The target, a DUF3887 domain-containing protein from a Tissierellia bacterium, offered this nanobody a surface built from helices, loops and strands. Aromatic and aliphatic side chains lay there among acidic, basic and polar ones.

Target sequence: MRVILLLVLVIFTSCATQNPQNMCMEVVENYYDSLITQDLETQMDILEPFGLDKDSYRDVFLSHVLGGELHEIKIEHEDELLIMVKLDFTLNLDEEFTDNVSFHSGENRIQRYFSFFKGEDYRLKEILNKAIY

Starting nanobody: QVQLQESGGGLVQAGGSLRLSCAASGTISNIYSMGWYRQAPGKERELVASITSGGTTKYADSVKGRFTISRDNAKNTVYLQMNSLKPEDTAVYYCAVYKPNYRIGGLLTAYWGQGTQVTVSS

Predicted structure:
Amino acid sequence: MRVILLLVLVIFTSCATQNPQNMCMEVVENYYDSLITQDLETQMDILEPFGLDKDSYRDVFLSHVLGGELHEIKIEHEDELLIMVKLDFTLNLDEEFTDNVSFHSGENRIQRYFSFFKGEDYRLKEILNKAIY
Amino acid sequence: QVQLQESGGGLVQAGGSLRLSCAASGTISNIYSMGWYRQAPGKERELVASITSGGTTKYADSVKGRFTISRDNAKNTVYLQMNSLKPEDTAVYYCAVYKPNYRIGGLLTAYWGQGTQVTVSS
Repeated sequence: MRVILLLVLVIFTSCATQNPQNMCMEVVENYYDSLITQDLETQMDILEPFGLDKDSYRDVFLSHVLGGELHEIKIEHEDELLIMVKLDFTLNLDEEFTDNVSFHSGENRIQRYFSFFKGEDYRLKEILNKAIY
Repeated sequence: QVQLQESGGGLVQAGGSLRLSCAASGTISNIYSMGWYRQAPGKERELVASITSGGTTKYADSVKGRFTISRDNAKNTVYLQMNSLKPEDTAVYYCAVYKPNYRIGGLLTAYWGQGTQVTVSS
């Protein structure tokens, strides 16, 4: 009669070892590492939810990255809907990069807020310039 | 979202000229650059020419001196003047527009036209 309860209990104990905050932090760490090394495949995997065109992303942005400096990765906010991770870093872009409203050639000090939606298995939902929750 | 309206493709004899145009409409604020890519059968898509909002141009080596990109910012329209056309220029030409996507920290997102065929007969 209670076989369903035993099956459910076994499933929950199998999943109990994951730490969602550490998982989200690792995604952001991999985003930073792949950015400064021009790792296009890892960048495309992480940014997959946003549907970027691989060739144009490489040509217009990633190929211009000279490197950077990591200043901070931390959990900025968590509630029942999301985990938000702050990334604070320096990004160096080559002189052939044409300035826009978000980035310029040379040294950029950048802060970004990665939102992971709990209801969709912690899928990366947004990368914002401000903490909005 | 950006809508792109391409025109000006067609069939031309070698040595001839064509002018492509691409008008952008919709959410067109903060366009970083506009340009043209081409894809010939069995080949990868390649950049032909691009122009930034500040007027900086880029050209593929194979078209330098023959093709000229220009931009009318008031109309959000990019033009490609193609002179001294060669059979090797035969391809589908795609308009591309790049703008910051603020949902991903200002990374540039490409918007593509449907393509226009350019055929250069020998």

Residues are numbered sequentially along each chain, without an antibody numbering scheme. Every complex described here was modelled, and every outcome was predicted from those models rather than measured. Each design was compared with the template, the best nanobody up to that point.

At the start, the binder's CDR3 made most of the contacts, running along the target's strand at I127 and reaching its helices. CDR1 and CDR2 met the target's loop around T98.

## Design 1: CDR1 and CDR3

N30->M + I104->V came out behind in the prediction. The binder's N30 had only grazed target V101, whereas I104 had rested against target F50 and L52. Valine is one carbon shorter and may have covered that hydrophobic patch less well, but the variant could not be placed reliably, and neither swap was isolated.

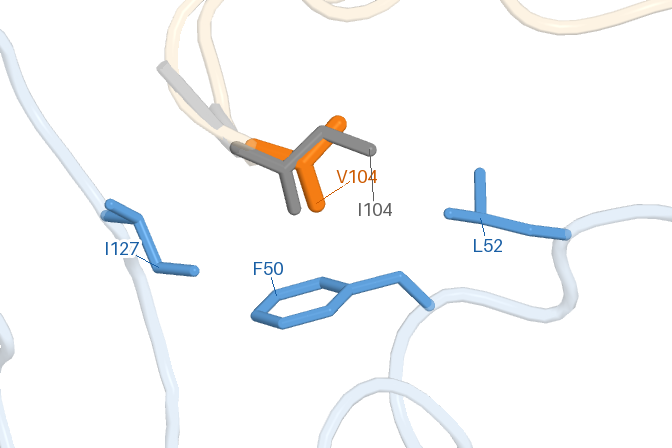
I104->V near target F50, L52 and I127, with the old side chain gray, the new one orange and target residues blue. Here and below, any dashes link polar atoms that lie close in one sampled model; the discussion ignores those that don't recur across predictions.

## Design 2: position 106

Predicted affinity fell with G106->S. The binder's glycine had sat at the edge of target S102 and F103. No dependable model emerged, so the cause is uncertain, though glycine allows backbone turns that serine adopts less easily.

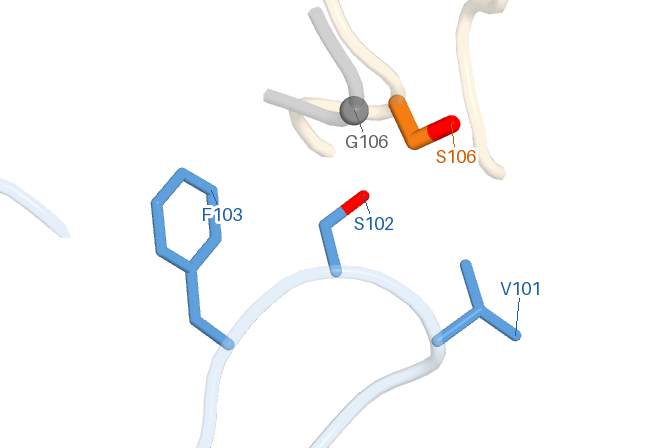
G106->S beside target V101, S102 and F103.

## Design 3: aspartate at 105

G105->D left predicted affinity about level. The binder's G105 had hydrogen-bonded through its backbone to target R112 and I127. Aspartate kept the I127 bond, formed a salt bridge with R112, hydrogen-bonded to target S102 and lay against target L128 and N129. These added contacts brought no clear gain, perhaps because confining a charged group has its own cost, and the template stayed.

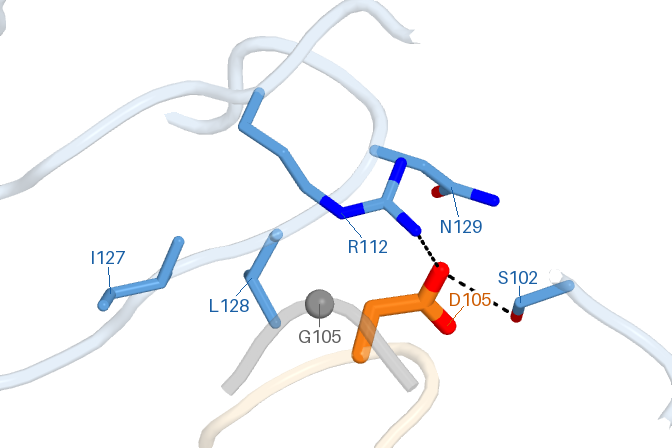
G105->D among target S102, R112, I127, L128 and N129.

## Design 4: asparagine at 105

G105->N was expected to hurt, and its position on the target was unresolved. Asparagine resembles aspartate in size but has no charge. One inference is that a side chain here carries a penalty, which attraction to target R112 can offset.

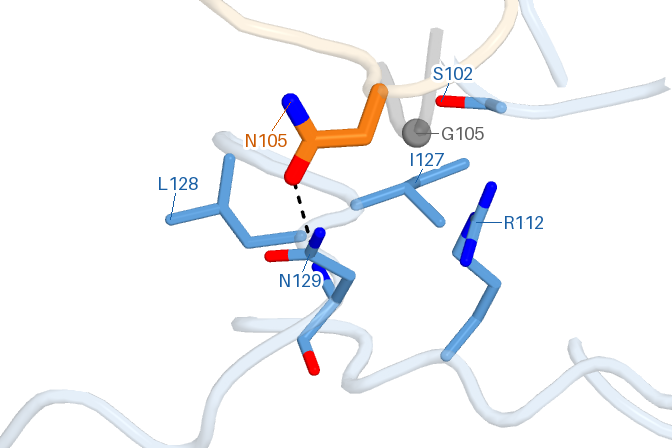
G105->N with target S102, R112, I127, L128 and N129.

## Design 5: position 58

K58->L gave what was expected to be a weaker binder. This CDR2 lysine had merely brushed target H64, and the variant had no trustworthy model, so the contacts did not explain the loss.

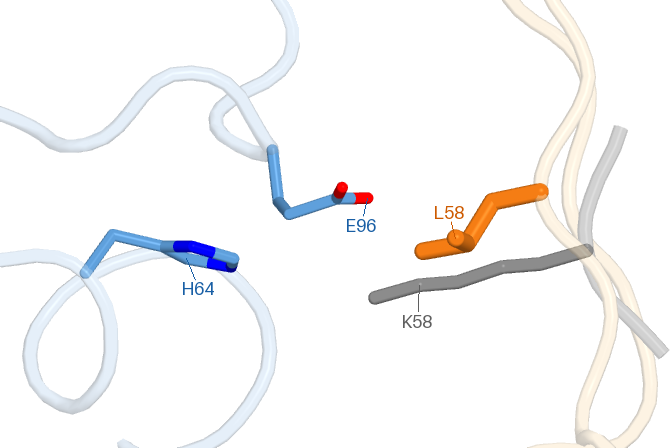
K58->L near target H64 and E96.

## Design 6: two hydrophobic CDR3 residues

With I104->F + L108->V, predicted affinity fell. The binder's I104 had covered target F50 and L52, and its L108 had met target V60. Both replacements were hydrophobic but differently shaped, suggesting that fit mattered, although no clear binding arrangement was found.

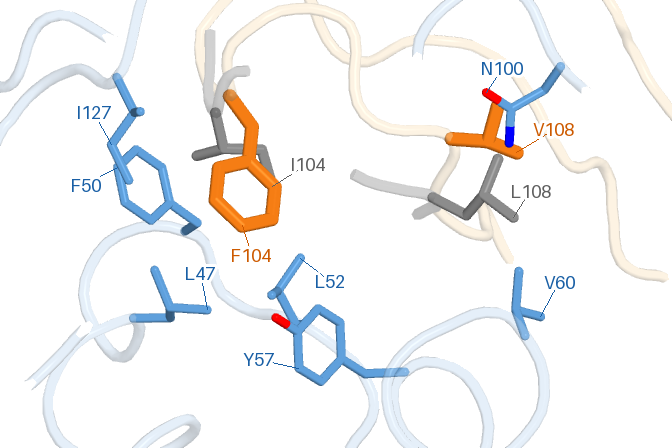
I104->F + L108->V amid target F50, L52, Y57 and V60.

## Design 7: CDR2 and CDR3

T56->H + L108->S came out ahead in the prediction and became the template. Binder residue 108 traded its hydrophobic contact with target V60 for a hydrogen bond to target N100. H56 made no consistent contact, where threonine had skimmed target T98.

The nanobody also shifted, so that its S33 bonded to the backbone of target D99 and its R45 paired with target D59. The gain could have come from either swap or from the repositioning.

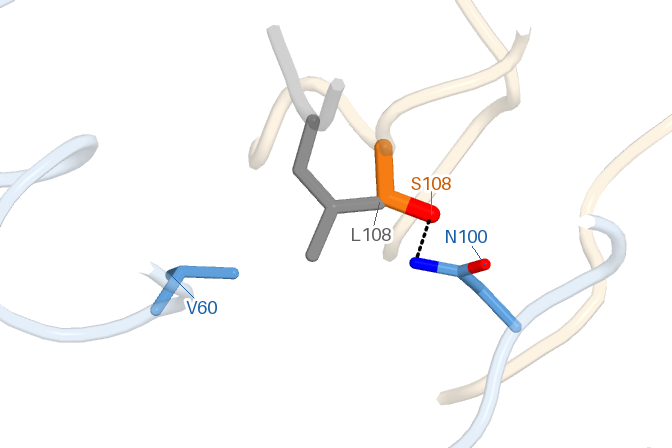
L108->S with target V60 and N100.

## Design 8: positions 58 and 110

K58->I + A110->F fell far behind in the prediction, with no reliable placement. In the new template, the binder's K58 had formed a salt bridge with target D99 and hydrogen bonds to target S105 and the F97 backbone. Isoleucine's side chain can do none of this. The bulky ring at 110, where alanine had lightly met target S56 and V60, may also have contributed.

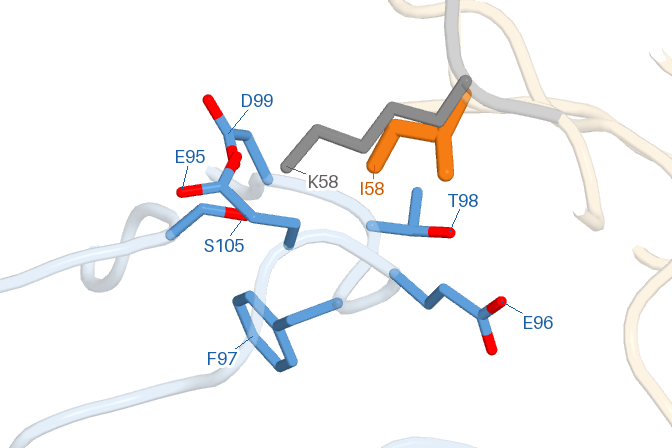
K58->I, laid onto the earlier design's pose, near target E96, F97, D99 and S105.

## Design 9: position 98

Predicted affinity rose sharply with Y98->W, which was carried forward. The binder's tyrosine had leaned on target V60 and T98. Tryptophan kept the V60 contact and added a hydrogen bond to target S56, so its broad ring and polar NH apparently suited this helix.

The nanobody moved again. Its framework Y37 now hydrogen-bonded to target D59, while its R45 left D59 for salt bridges with target D53 and D55. This single swap thus reorganized contacts well beyond its own site.

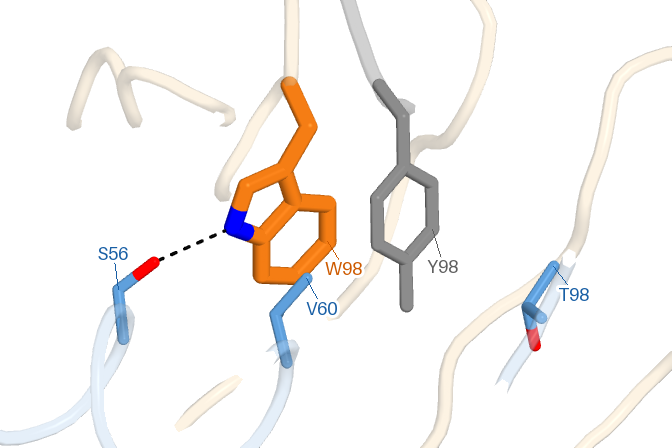
Y98->W beside target S56, V60 and T98.

## Design 10: positions 52 and 103

T52->L + R103->Q was expected to be a much weaker binder and could not be modelled with confidence. The binder's T52 had scarcely reached target T98. Its R103 had lain against target F50 and bonded to the backbones of target K125 and I127, despite sitting near the positive charge of K125. Removing that repulsion evidently did not compensate for whatever the two swaps cost.

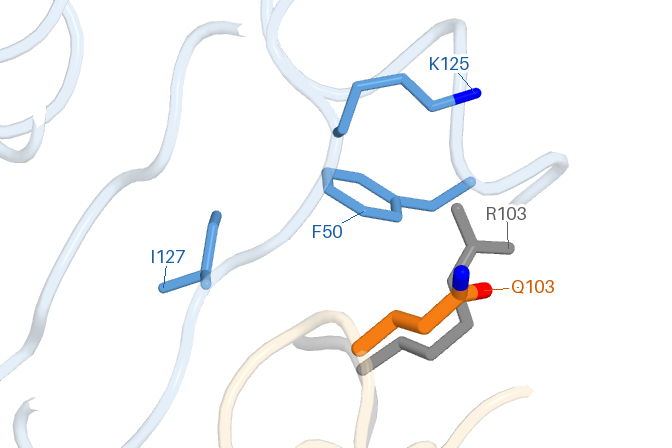
R103->Q near target F50, K125 and I127.

## Design 11: positions 32 and 108

Y32->D + S108->L came out far ahead in the prediction and became the template. The binder's S108 had by now only glancing contacts, and the restored leucine settled against target V60. At binder position 32, aspartate only skirted target N100 and V101, where tyrosine had pressed on N100. The binder's G106 also gained a backbone hydrogen bond to target S102. Renewed hydrophobic contact is a plausible explanation, but the swaps were not tested separately.

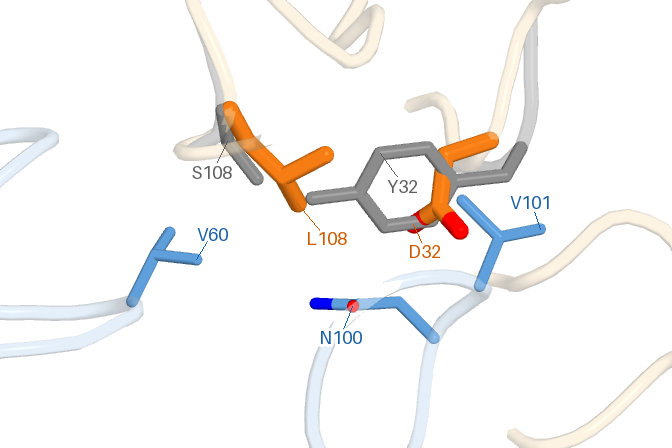
Y32->D + S108->L with target V60, N100 and V101.

## Design 12: positions 105 and 108

G105->K + L108->I was expected to hurt badly. The binder's K105 kept its backbone bonds but put a positive side chain against target R112. Its I108 met target N100 and S102 instead of V60. As the nanobody shifted, its Y37 lost target D59 and its R45 lost the salt bridge to target D53. Either charge repulsion or altered shape could have been responsible.

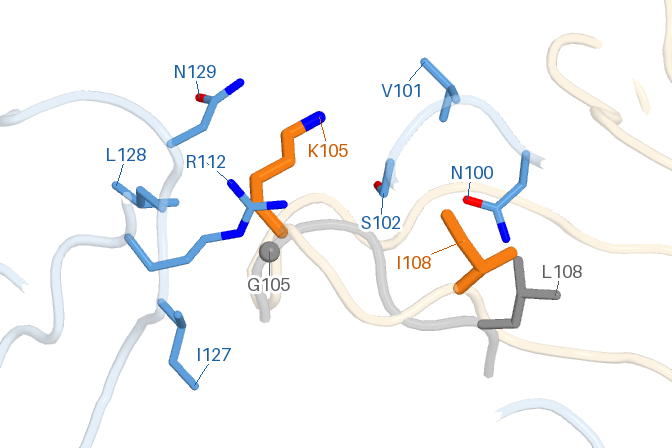
G105->K + L108->I near target N100, S102, R112 and I127.

## Design 13: positions 104 and 107

Predicted affinity dropped with I104->V + L107->F. The binder's V104 still reached target F50 but lost L52. Its L107 had nestled among target Y57, F61 and F103, and phenylalanine kept only the first two. Both sites seemed to fit less completely, despite new contacts nearby.

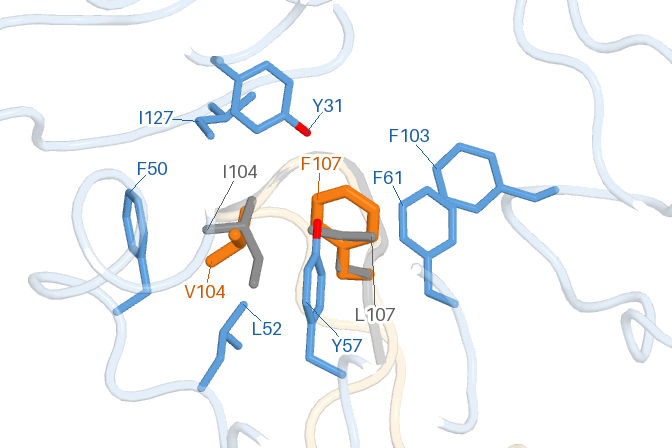
I104->V + L107->F among target F50, L52, Y57, F61 and F103.

## Design 14: positions 32 and 98

D32->V + W98->V finished far behind in the prediction, without a credible bound arrangement. The binder's D32 had been peripheral, while W98 had engaged target S56 and V60. Losing the ring and its hydrogen bond seems the likelier cause, though this remained untested.

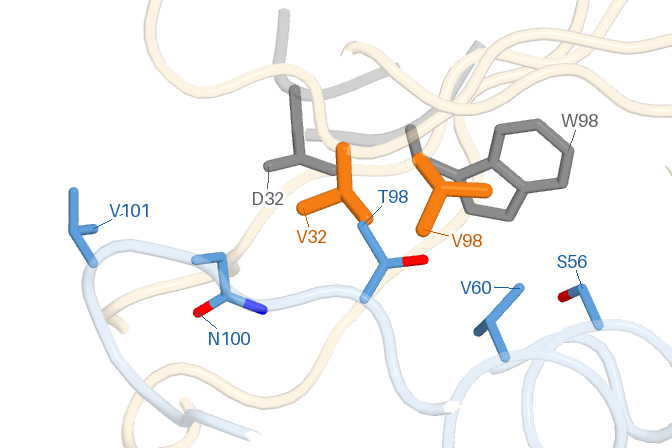
D32->V + W98->V with target S56, V60, N100 and V101.

## Design 15: positions 104 and 108

I104->L + L108->P made predicted affinity fall steeply. The binder's residue 104 still met target F50 and L52, and 108 still met target V60, so the contacts did not account for it. Proline may have strained the loop, or leucine may have fitted less snugly.

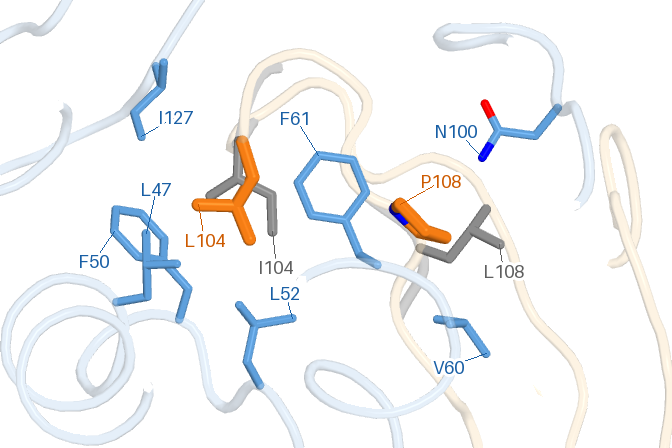
I104->L + L108->P near target F50, L52 and V60.

## Design 16: positions 98 and 104

W98->F + I104->Y was expected to be a far weaker binder. The binder's F98 stayed on target V60 but could not hydrogen-bond to S56, and its Y104 kept target F50 but lost L52. Binder Y37 also parted from target D59. Any of these losses may have mattered.

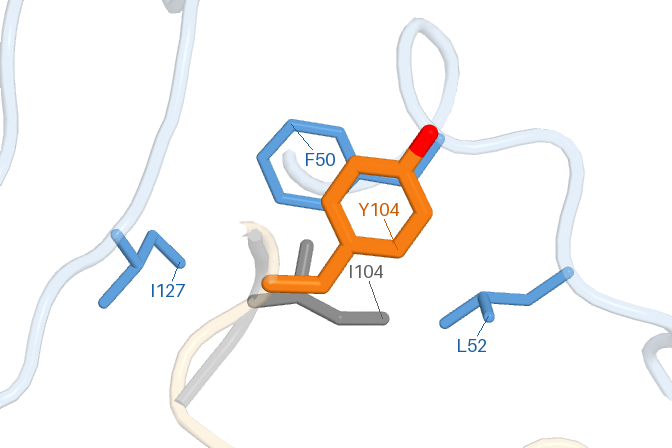
I104->Y beside target F50, L52 and I127.

## What the predictions favor

The best nanobody was design 11, which carried Y32->D + T56->H + Y98->W and came out far ahead of the start in the prediction.

Final nanobody: QVQLQESGGGLVQAGGSLRLSCAASGTISNIDSMGWYRQAPGKERELVASITSGGHTKYADSVKGRFTISRDNAKNTVYLQMNSLKPEDTAVYYCAVWKPNYRIGGLLTAYWGQGTQVTVSS

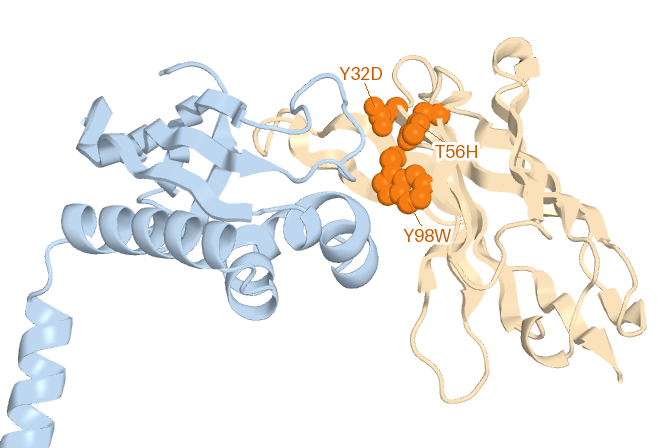
The whole final complex, with the target pale blue, the binder pale orange and side chains that differ from the start as orange spheres.

The predictions favored a CDR3 with closely matched hydrophobic side chains: I104 on target F50 and L52, L107 among target Y57, F61 and F103, and L108 on target V60. Tryptophan at binder position 98, touching target V60 and bonding to S56, had the clearest support because it was introduced alone.

Polar contacts surrounded this core. The binder's R103 and G105 paired with the backbone of target I127, and its G106 bonded to target S102. Framework Y37 and R45 engaged the target's acidic D53, D55 and D59, while binder K58 hydrogen-bonded to the target loop at E96 and T98.

The predictions argued for keeping glycine at binder positions 105 and 106, with aspartate tolerated at 105. They argued against a hydrophobic residue at 58 and, less firmly because those swaps came in pairs, against lysine beside target R112, a smaller residue at 98, proline at 108, or reshaping 104 and 107.